# Substitutions in a minibinder against Csm2

The target was the CRISPR system Cms protein Csm2 from an unclassified Candidatus Margulisiibacteriota.

Target sequence: MENIKEEIIVVEIVFWKDKGKQQITIDLFSVKAEEIIKSISFKDNRGNEKRELDKNQIRRFYNDVVVISSKINNAKDKELEFEKQLPYLNMINAKVAYSKARKLITGDNFSDYIKKSIQQVNDLDDFKVFCSLFESVIAYFGK

Starting binder sequence: MEKLSPEEYLKLLELLEELFEKYGKNDEEANKIVIALFDIAFREFYEKYGKEQGESEEDFMNT

Here is the predicted structure of the unmutated complex.
């Protein structure tokens, strides 16, 4: 983590073009998802492409999201359940930090994406966009 | 035997995030302590709230 500082690549994440009209940012699940994967990719000393975390790790974080989503979808009062689940959603940031501490994640761009995305989740509509974005990121990770 | 709520656990975990960023990144001995505190906090949370969500402790902790 020294002073080997490179250019900070900020991936701007904005869920809504117009939330009042239910208009999601047009390329959020395509161009932006690909930008996120590119931001967590780097070349090691030998020129090999590496990523901040491996496929198993990113799928584990996604599984945490799937568990939350499932509880909300199965609830009679989905908005009440969303409110109950917010602390669990926000704890994902801490799980990412724990993985960074254990050296399972190298770098800060994945944690930045997760934090910025979770910060935009204030209601159930936001949560659905968050889930779709993460699913798209997983899809681009596989490529 | 009153226990921390999920929201209070979240605040604890956010403090641990801050300790990692401030101390753990730059000092291996401090980081060992931060990791241990994360481990205790997540295991305690799993025991009190996580079991009922159907996830095994290994899966919960391995994220």
């Amino acid at each position: 983590m020294e002073n080997i500082k490179e250019e900070i690549i900020v991936v701007e994440i904005v869920f809504w073009k117009d939330k009042g009209k239910q208009q999601i940012t047009i390329d959020l699940f395509s161009v932006k998802a690909e930008e996120i994967i590119k931001s967590i990719s780097f070349k090691d000393n030998r020129g090999n492409e590496k990523r901040e975390l491996d496929k198993n790790q990113i799928r584990r974080f996604y599984n945490d999201v799937v568990v939350i989503s499932s509880k909300i979808n199965n609830a009679k009062d989905k908005e009440l359940e969303f409110e109950k689940q917010l602390p669990y959603l926000n704890m994902i940031n801490a799980k990412v930090a724990y993985s960074k501490a254990r050296k399972l994640i190298t770098g800060d761009n994945f944690s930045d994406y997760i934090k910025k995305s979770i910060q935009q989740v204030n209601d159930l509509d936001d949560f659905k966009v968050f889930c779709s974005l993460f699913e798209s990121v997983i899809a681009y990770f596989g490529k | 035997m009153e226990k921390l709520s999920p929201e209070e656990y979240l605040k604890l975990l956010e403090l641990l995030e801050e300790l990692f960023e401030k101390y753990g990144k730059n000092d291996e001995e401090a980081n060992k302590i931060v990791i241990a505190l994360f481990d205790i906090a997540f295991r305690e949370f799993y025991e009190k709230y996580g079991k009922e969500q159907g996830e095994s402790e290994e899966d919960f902790m391995n994220t």

All structures and binding outcomes here were computed from models of the complex, and none was measured.

## P6->R + F42->Y

Binder P6, in helix 1, rested against target Y88, while F42, in helix 2, lay across target A94, K95 and Y98. Replacing both reduced predicted binding relative to the starting design, which remained the incumbent.

R6 kept the packing on Y88 and added a hydrogen bond to it. Y42 hydrogen-bonded to the backbone of K95 but left A94, and helix 1 lost contacts with target P87, N90 and A94. The new polar bonds may not have repaid the lost packing, though neither substitution could be blamed individually.

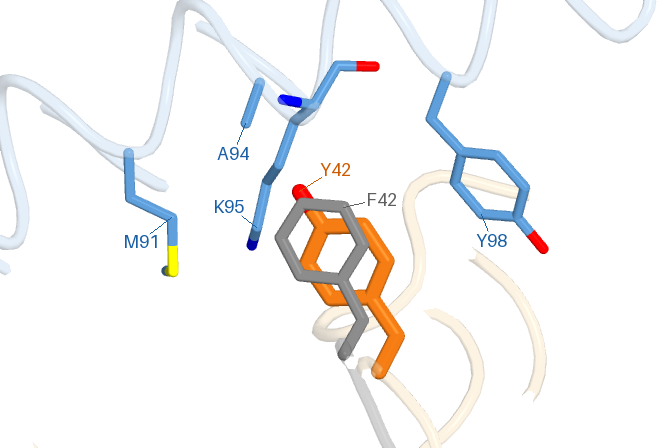
F42->Y beside target M91, A94, K95 and Y98, with the old side chain in gray, the new one in orange and target residues in blue. In every panel, a dashed line is a polar contact in that particular model; the discussion ignores those that don't recur across predictions.

## T63->S

The binder's last residue, T63, touched target R60, F61 and K95, and its backbone hydrogen-bonded to S99 and R102. Serine was predicted to be tolerated, and the incumbent stayed.

S63 gave up R60 and R102 but formed hydrogen bonds to target D64 and K95. Serine retains threonine's hydroxyl, and this loop end probably exchanged one set of contacts for another of similar value.

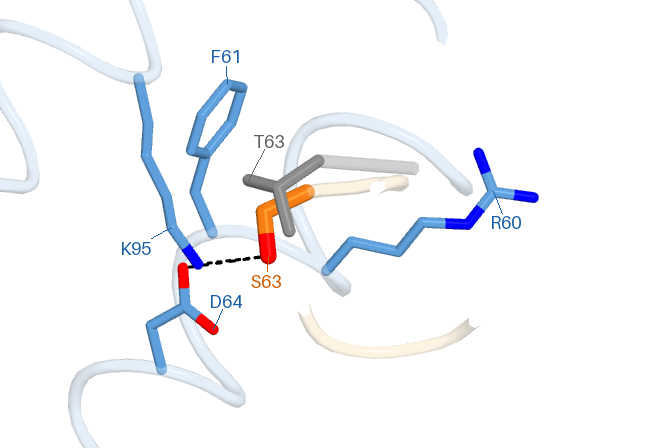
T63->S with target R60, F61, D64 and K95.

## E7->M + D59->G

Binder E7, in helix 1, lay against target P87, whereas D59, in helix 3, had no lasting contact with the target. Predicted binding was essentially unchanged, and neither substitution was kept.

M7 only grazed P87, and G59 made no steady contact either. A more hydrophobic side chain presumably offers little where it hardly reaches the target.

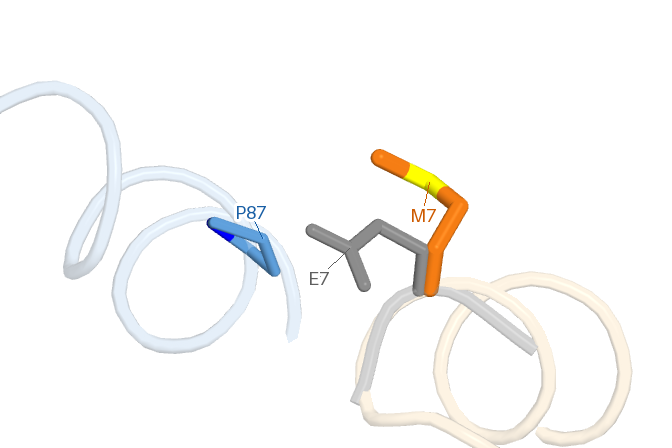
E7->M next to target P87.

## L13->V + N26->Q

Both positions lay in binder helix 1, where L13 packed against target M91 and A94 and N26 made no persistent contact. The modelled interaction held at about the same strength, leaving the incumbent in place.

The shorter V13 reached A94 but not M91, and Q26 stayed clear of the target. Elsewhere, binder Q53 gained a hydrogen bond to target Q85, and binder E17 left target N93. Position 13 seemed able to accept a smaller hydrophobic residue, at least in this pairing.

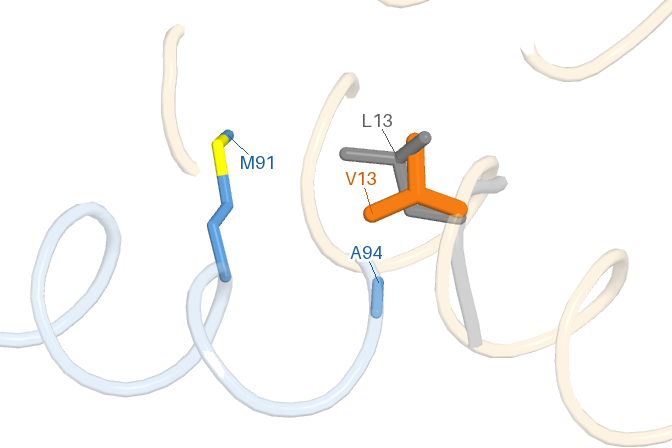
L13->V with target M91 and A94.

## I35->Y + F42->W

In binder helix 2, I35 sat against target A101 and R102, and F42 against A94, K95 and Y98. Enlarging both was predicted to be severely damaging, and the variant was dropped.

The complex could not be modelled with confidence, so there were no reliable new contacts to interpret. Larger rings on the same helix face might have kept it from seating on the target, but either substitution could have been responsible.

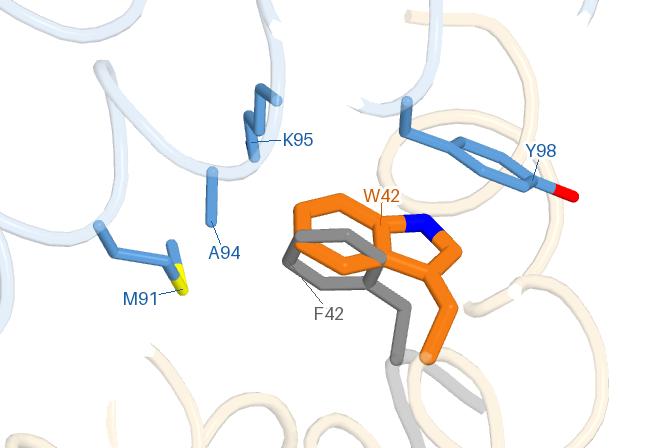
F42->W shown with target M91, A94, K95 and Y98.

## P6->M

This variant changed only binder P6, the neighbor of target Y88. Predicted binding improved, and the methionine variant became the incumbent.

M6 packed on target P87. Binder F42 now also reached target M91, the backbone of binder Y49 bonded to Y88, and binder Q53 bonded to Q85. Some contacts disappeared, including that of binder E7 with P87. A flexible, nonpolar side chain plausibly suited the surface around P87 and Y88, although the gain may also have come from the wider resettling.

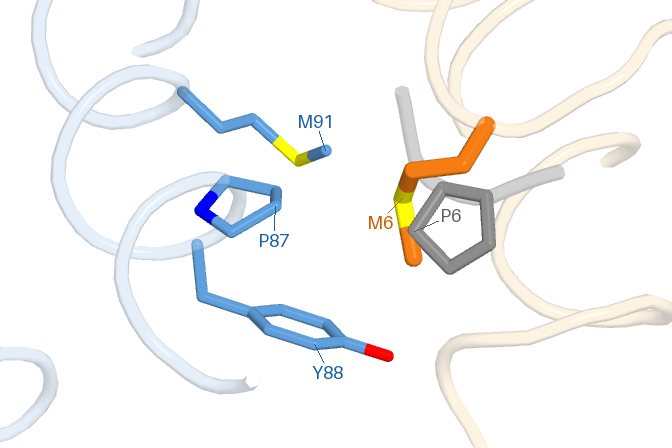
P6->M near target P87, Y88 and M91.

## N31->R + F38->L

Within binder helix 2, N31 hydrogen-bonded to the backbone of target A101, and F38 covered target A94, A97 and Y98. The pair was predicted to diminish binding and was not adopted.

R31 preserved the hydrogen bond and added packing, but brought its positive charge close to target K103. L38 touched only Y98, leaving the alanines behind. Charge repulsion and lost hydrophobic coverage were both plausible costs, and this variant did not separate them.

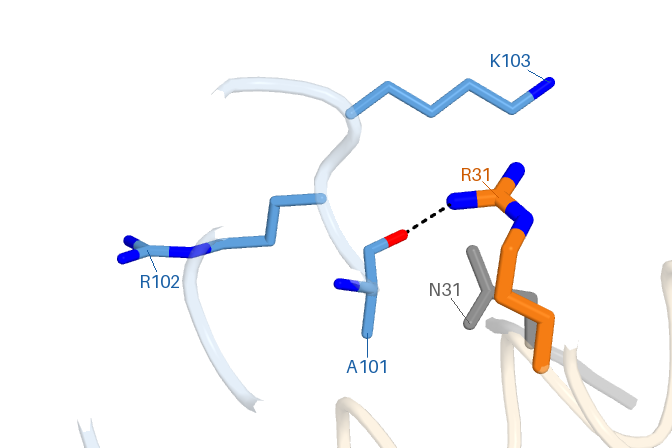
N31->R with target A101, R102 and K103.

## F42->L

In the incumbent, binder F42 contacted target M91, A94, K95 and Y98. With leucine there, predicted binding stayed about level, and phenylalanine was retained.

L42 packed against Y98 alone. Losing so much contact at no evident cost suggested that the full aromatic ring was dispensable here, provided a suitably sized nonpolar side chain took its place.

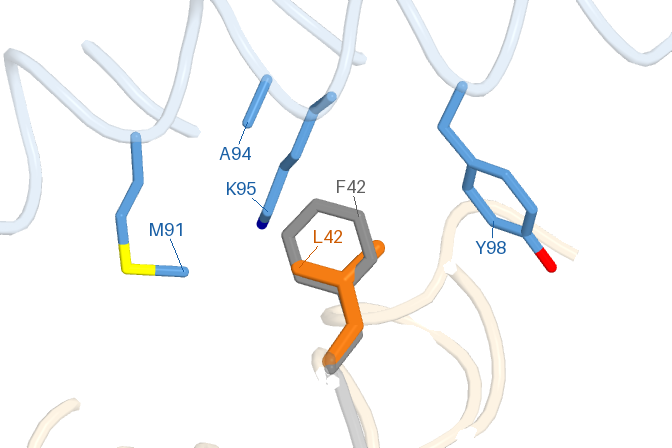
F42->L facing target M91, A94, K95 and Y98.

## F38->N

The ring of binder F38 spanned target A94, A97 and Y98. Asparagine weakened the modelled interaction, so the incumbent stood.

N38 kept only Y98. Farther away, the backbones of binder E52 and F60 lost their hydrogen bonds to target K71 and K95, respectively. Alanines leave room that a broad side chain can fill, and both asparagine and the earlier leucine failed to reach them. Size and shape therefore probably mattered at this position.

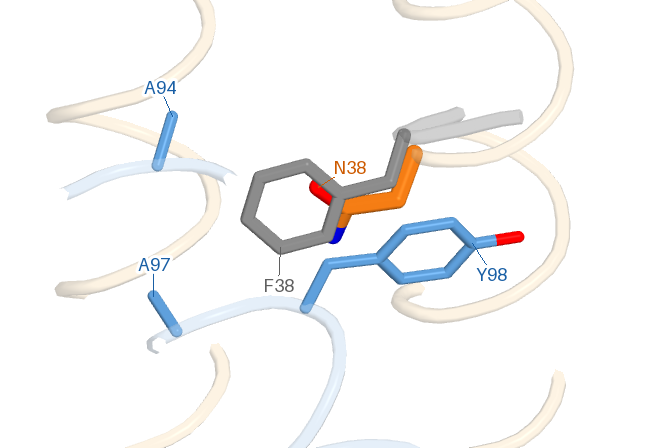
F38->N with target A94, A97 and Y98.

## F45->M

Binder F45, farther along helix 2, packed against target Y88 and M91. Methionine was predicted to be damaging and was not carried forward.

M45 held on to M91 but lost Y88. The backbone hydrogen bonds from binder Y49 to Y88 and from binder E52 to target K71 also vanished. Hydrophobicity alone was apparently insufficient, perhaps because a rigid ring against Y88 helped position the end of the helix.

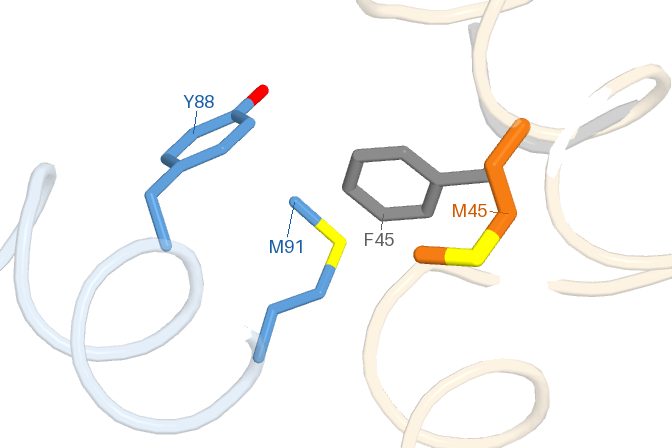
F45->M beside target Y88 and M91.

## E52->L

Near the end of binder helix 2, E52 hydrogen-bonded through its backbone to target K71. Predicted binding was reduced by leucine, and the glutamate stayed.

L52 had no stable target contact. The backbone of binder Q53 took over the bond to K71, while binder Y49 lost its bond to target Y88. Because the original contact involved the backbone, the side chain's role was unclear, though the substitution may have shifted the helix end.

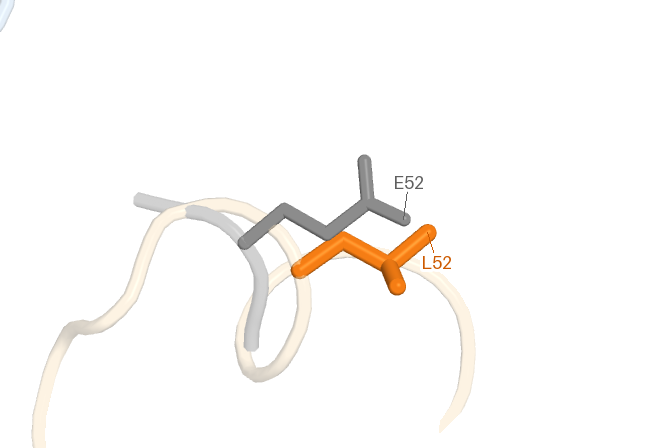
E52->L, with no target residue near enough to be drawn.

## I35->D

Binder I35 nestled against target A101 and R102. The modelled interaction became weaker with aspartate, and the variant was set aside.

D35 merely brushed target Y98 and R102, forming no salt bridge with the arginine. Isoleucine had probably been using the methyl group of A101 and the nonpolar stem of R102, surfaces that a short carboxylate covers poorly. A nearby opposite charge was not enough to make an acid useful.

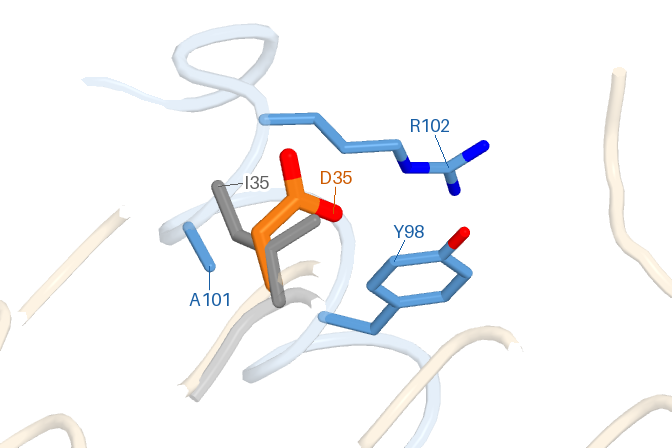
I35->D with target Y98, A101 and R102.

## F42->R

This variant put arginine in place of the binder phenylalanine lying on target M91, A94, K95 and Y98. It was predicted to diminish binding sharply, and the incumbent was kept.

R42 still packed on Y98, but its charge sat near that of K95, and binder F38 lost contact with A94. Leucine had been tolerated with equally limited packing, so the likelier cause was a positive charge in a largely nonpolar site beside a lysine.

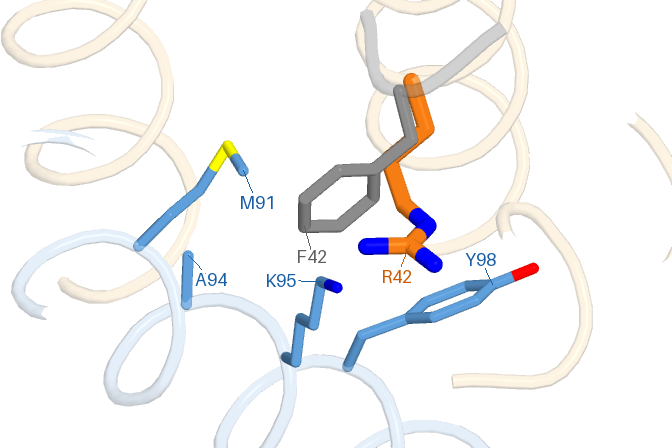
F42->R among target M91, A94, K95 and Y98.

## K25->R

Binder K25, in helix 1, formed a salt bridge with target D108 while lying near the like-charged K100. Arginine left predicted binding about where it was and was not adopted.

R25 reproduced both the attraction and the repulsion, which probably explained the even result. The salt bridge between binder E17 and target K115 was lost without an evident net penalty.

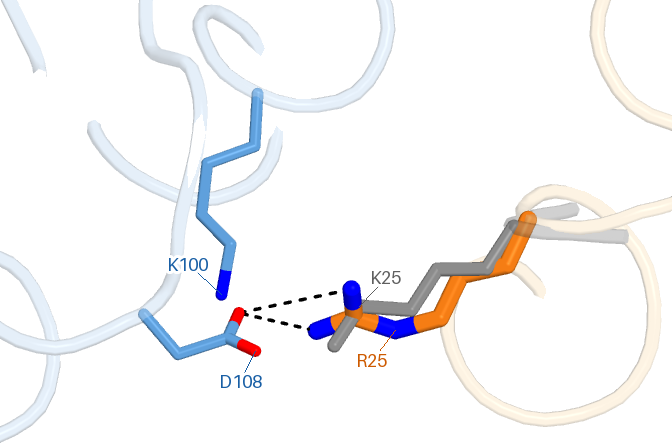
K25->R with target K100 and D108.

## K48->D + E55->L

Binder K48, in helix 2, had no steady target contact. E55, in the following loop, touched target V67 but lay close to the negative charge of target D64. Together the substitutions were predicted to boost binding, and this variant, which also carried M6, became the incumbent.

L55 packed on V67 without the charge conflict, while D48 remained out of contact. Binder E52 gained packing and a hydrogen bond with target Y88, and binder F60 left target M91. Relief of repulsion at position 55 was an appealing explanation, but the charge reversal at 48 could have contributed indirectly, and neither was tested alone.

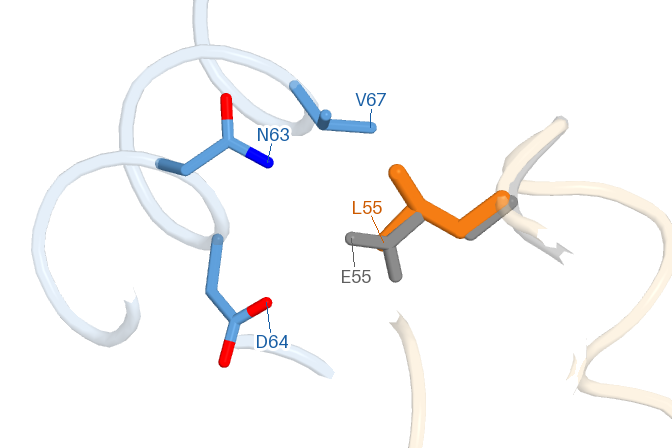
E55->L near target N63, D64 and V67.

## E52->D + Q53->A

At the end of binder helix 2, E52 now packed on and hydrogen-bonded to target Y88, with its backbone bonded to K71. Q53 touched target V67, K71 and Y88 and hydrogen-bonded to Q85. Shortening both made the modelled interaction much weaker, and the variant was discarded.

D52 lost steady contact altogether. A53 touched Y88 and bonded to K71 through its backbone, but no longer reached V67 or Q85. Binder L55 also left V67, and binder D39 lost its hydrogen bond to target Y98. The longer polar side chains probably anchored this region, although their separate contributions were unresolved.

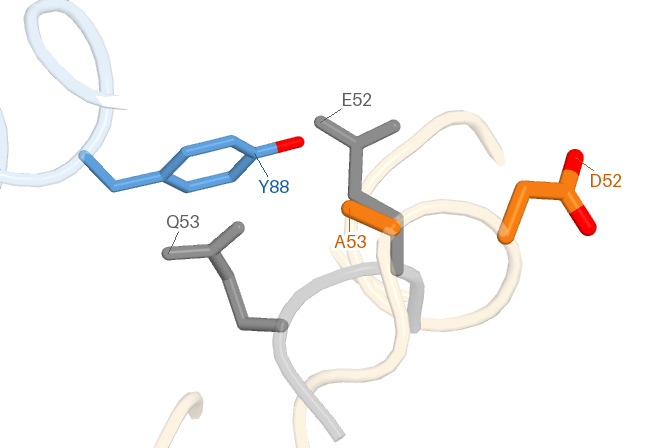
E52->D + Q53->A with target Y88, the old binder overlaid on the new pose.

## F20->Y + F42->L

Binder F20, in helix 1, rested on target K100 and A101, and F42 again covered M91, A94, K95 and Y98. The combination was predicted to be tolerated, with no gain to displace the incumbent.

Y20 kept the same partners as phenylalanine, while L42 retained only Y98. This agreed with the earlier indication that leucine could serve at position 42.

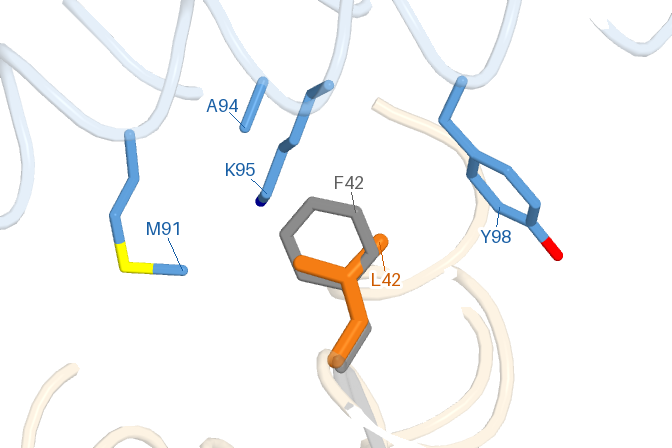
F42->L alongside target M91, A94, K95 and Y98.

## F20->Y

Here the only change was a hydroxyl added to binder F20, the ring against target K100 and A101. Predicted binding was effectively unchanged, and the incumbent remained.

Y20 packed on the same residues and made no new hydrogen bond to the target. The ring presumably supplied the useful contact, with the hydroxyl accommodated but idle.

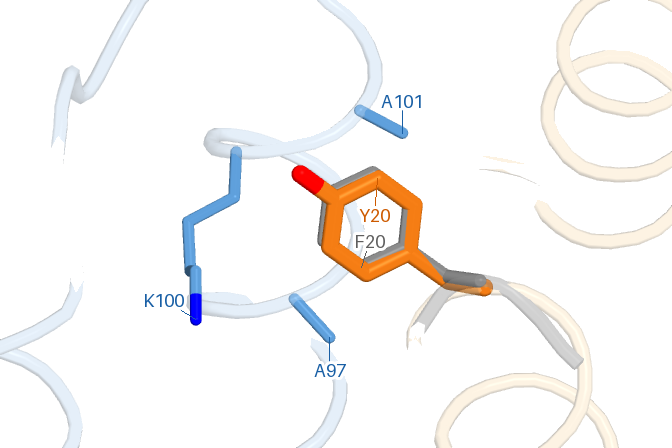
F20->Y with target A97, K100 and A101.

## The resulting design

The best design overall carried P6->M + K48->D + E55->L. Its predicted binding was improved over the start, and its interface was modelled with confidence, with binder M6 against both P87 and Y88 of the target.

Final binder sequence: MEKLSMEEYLKLLELLEELFEKYGKNDEEANKIVIALFDIAFREFYEDYGKEQGLSEEDFMNT

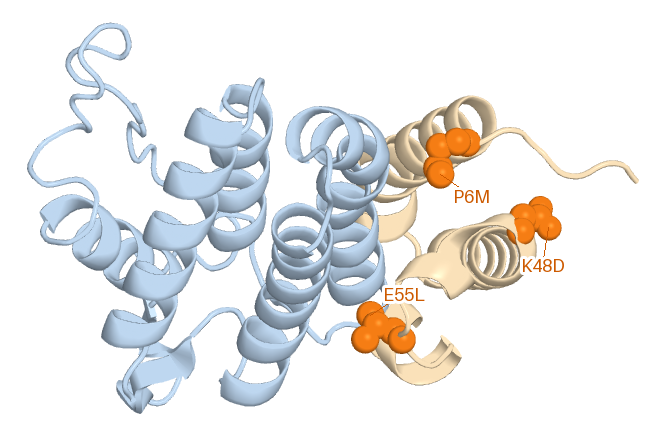
The whole final complex, with the target in pale blue, the binder in pale orange and side chains that differ from the start as orange spheres.

## What this target wants from a binder

The predictions favored nonpolar coverage of the target surface from P87 to R102. On the binder, that meant methionine at 6, branched hydrophobic isoleucine at 35, and phenylalanine at 38 and 45 to reach target A94, A97 and Y88. Position 42 accepted phenylalanine or leucine, and position 20 phenylalanine or tyrosine.

Around target K71, Q85 and Y88, the models favored keeping the long polar pair of binder E52 and Q53. They also preferred leucine at 55, against target V67, in combination with aspartate at 48. Either lysine or arginine at binder position 25 could pair with target D108.

The predictions argued against a positive charge at 42 beside target K95, a short acid at 35, smaller replacements for the rings at 38 and 45, leucine at 52, shortening 52 and 53 together, and enlarging 35 and 42 together.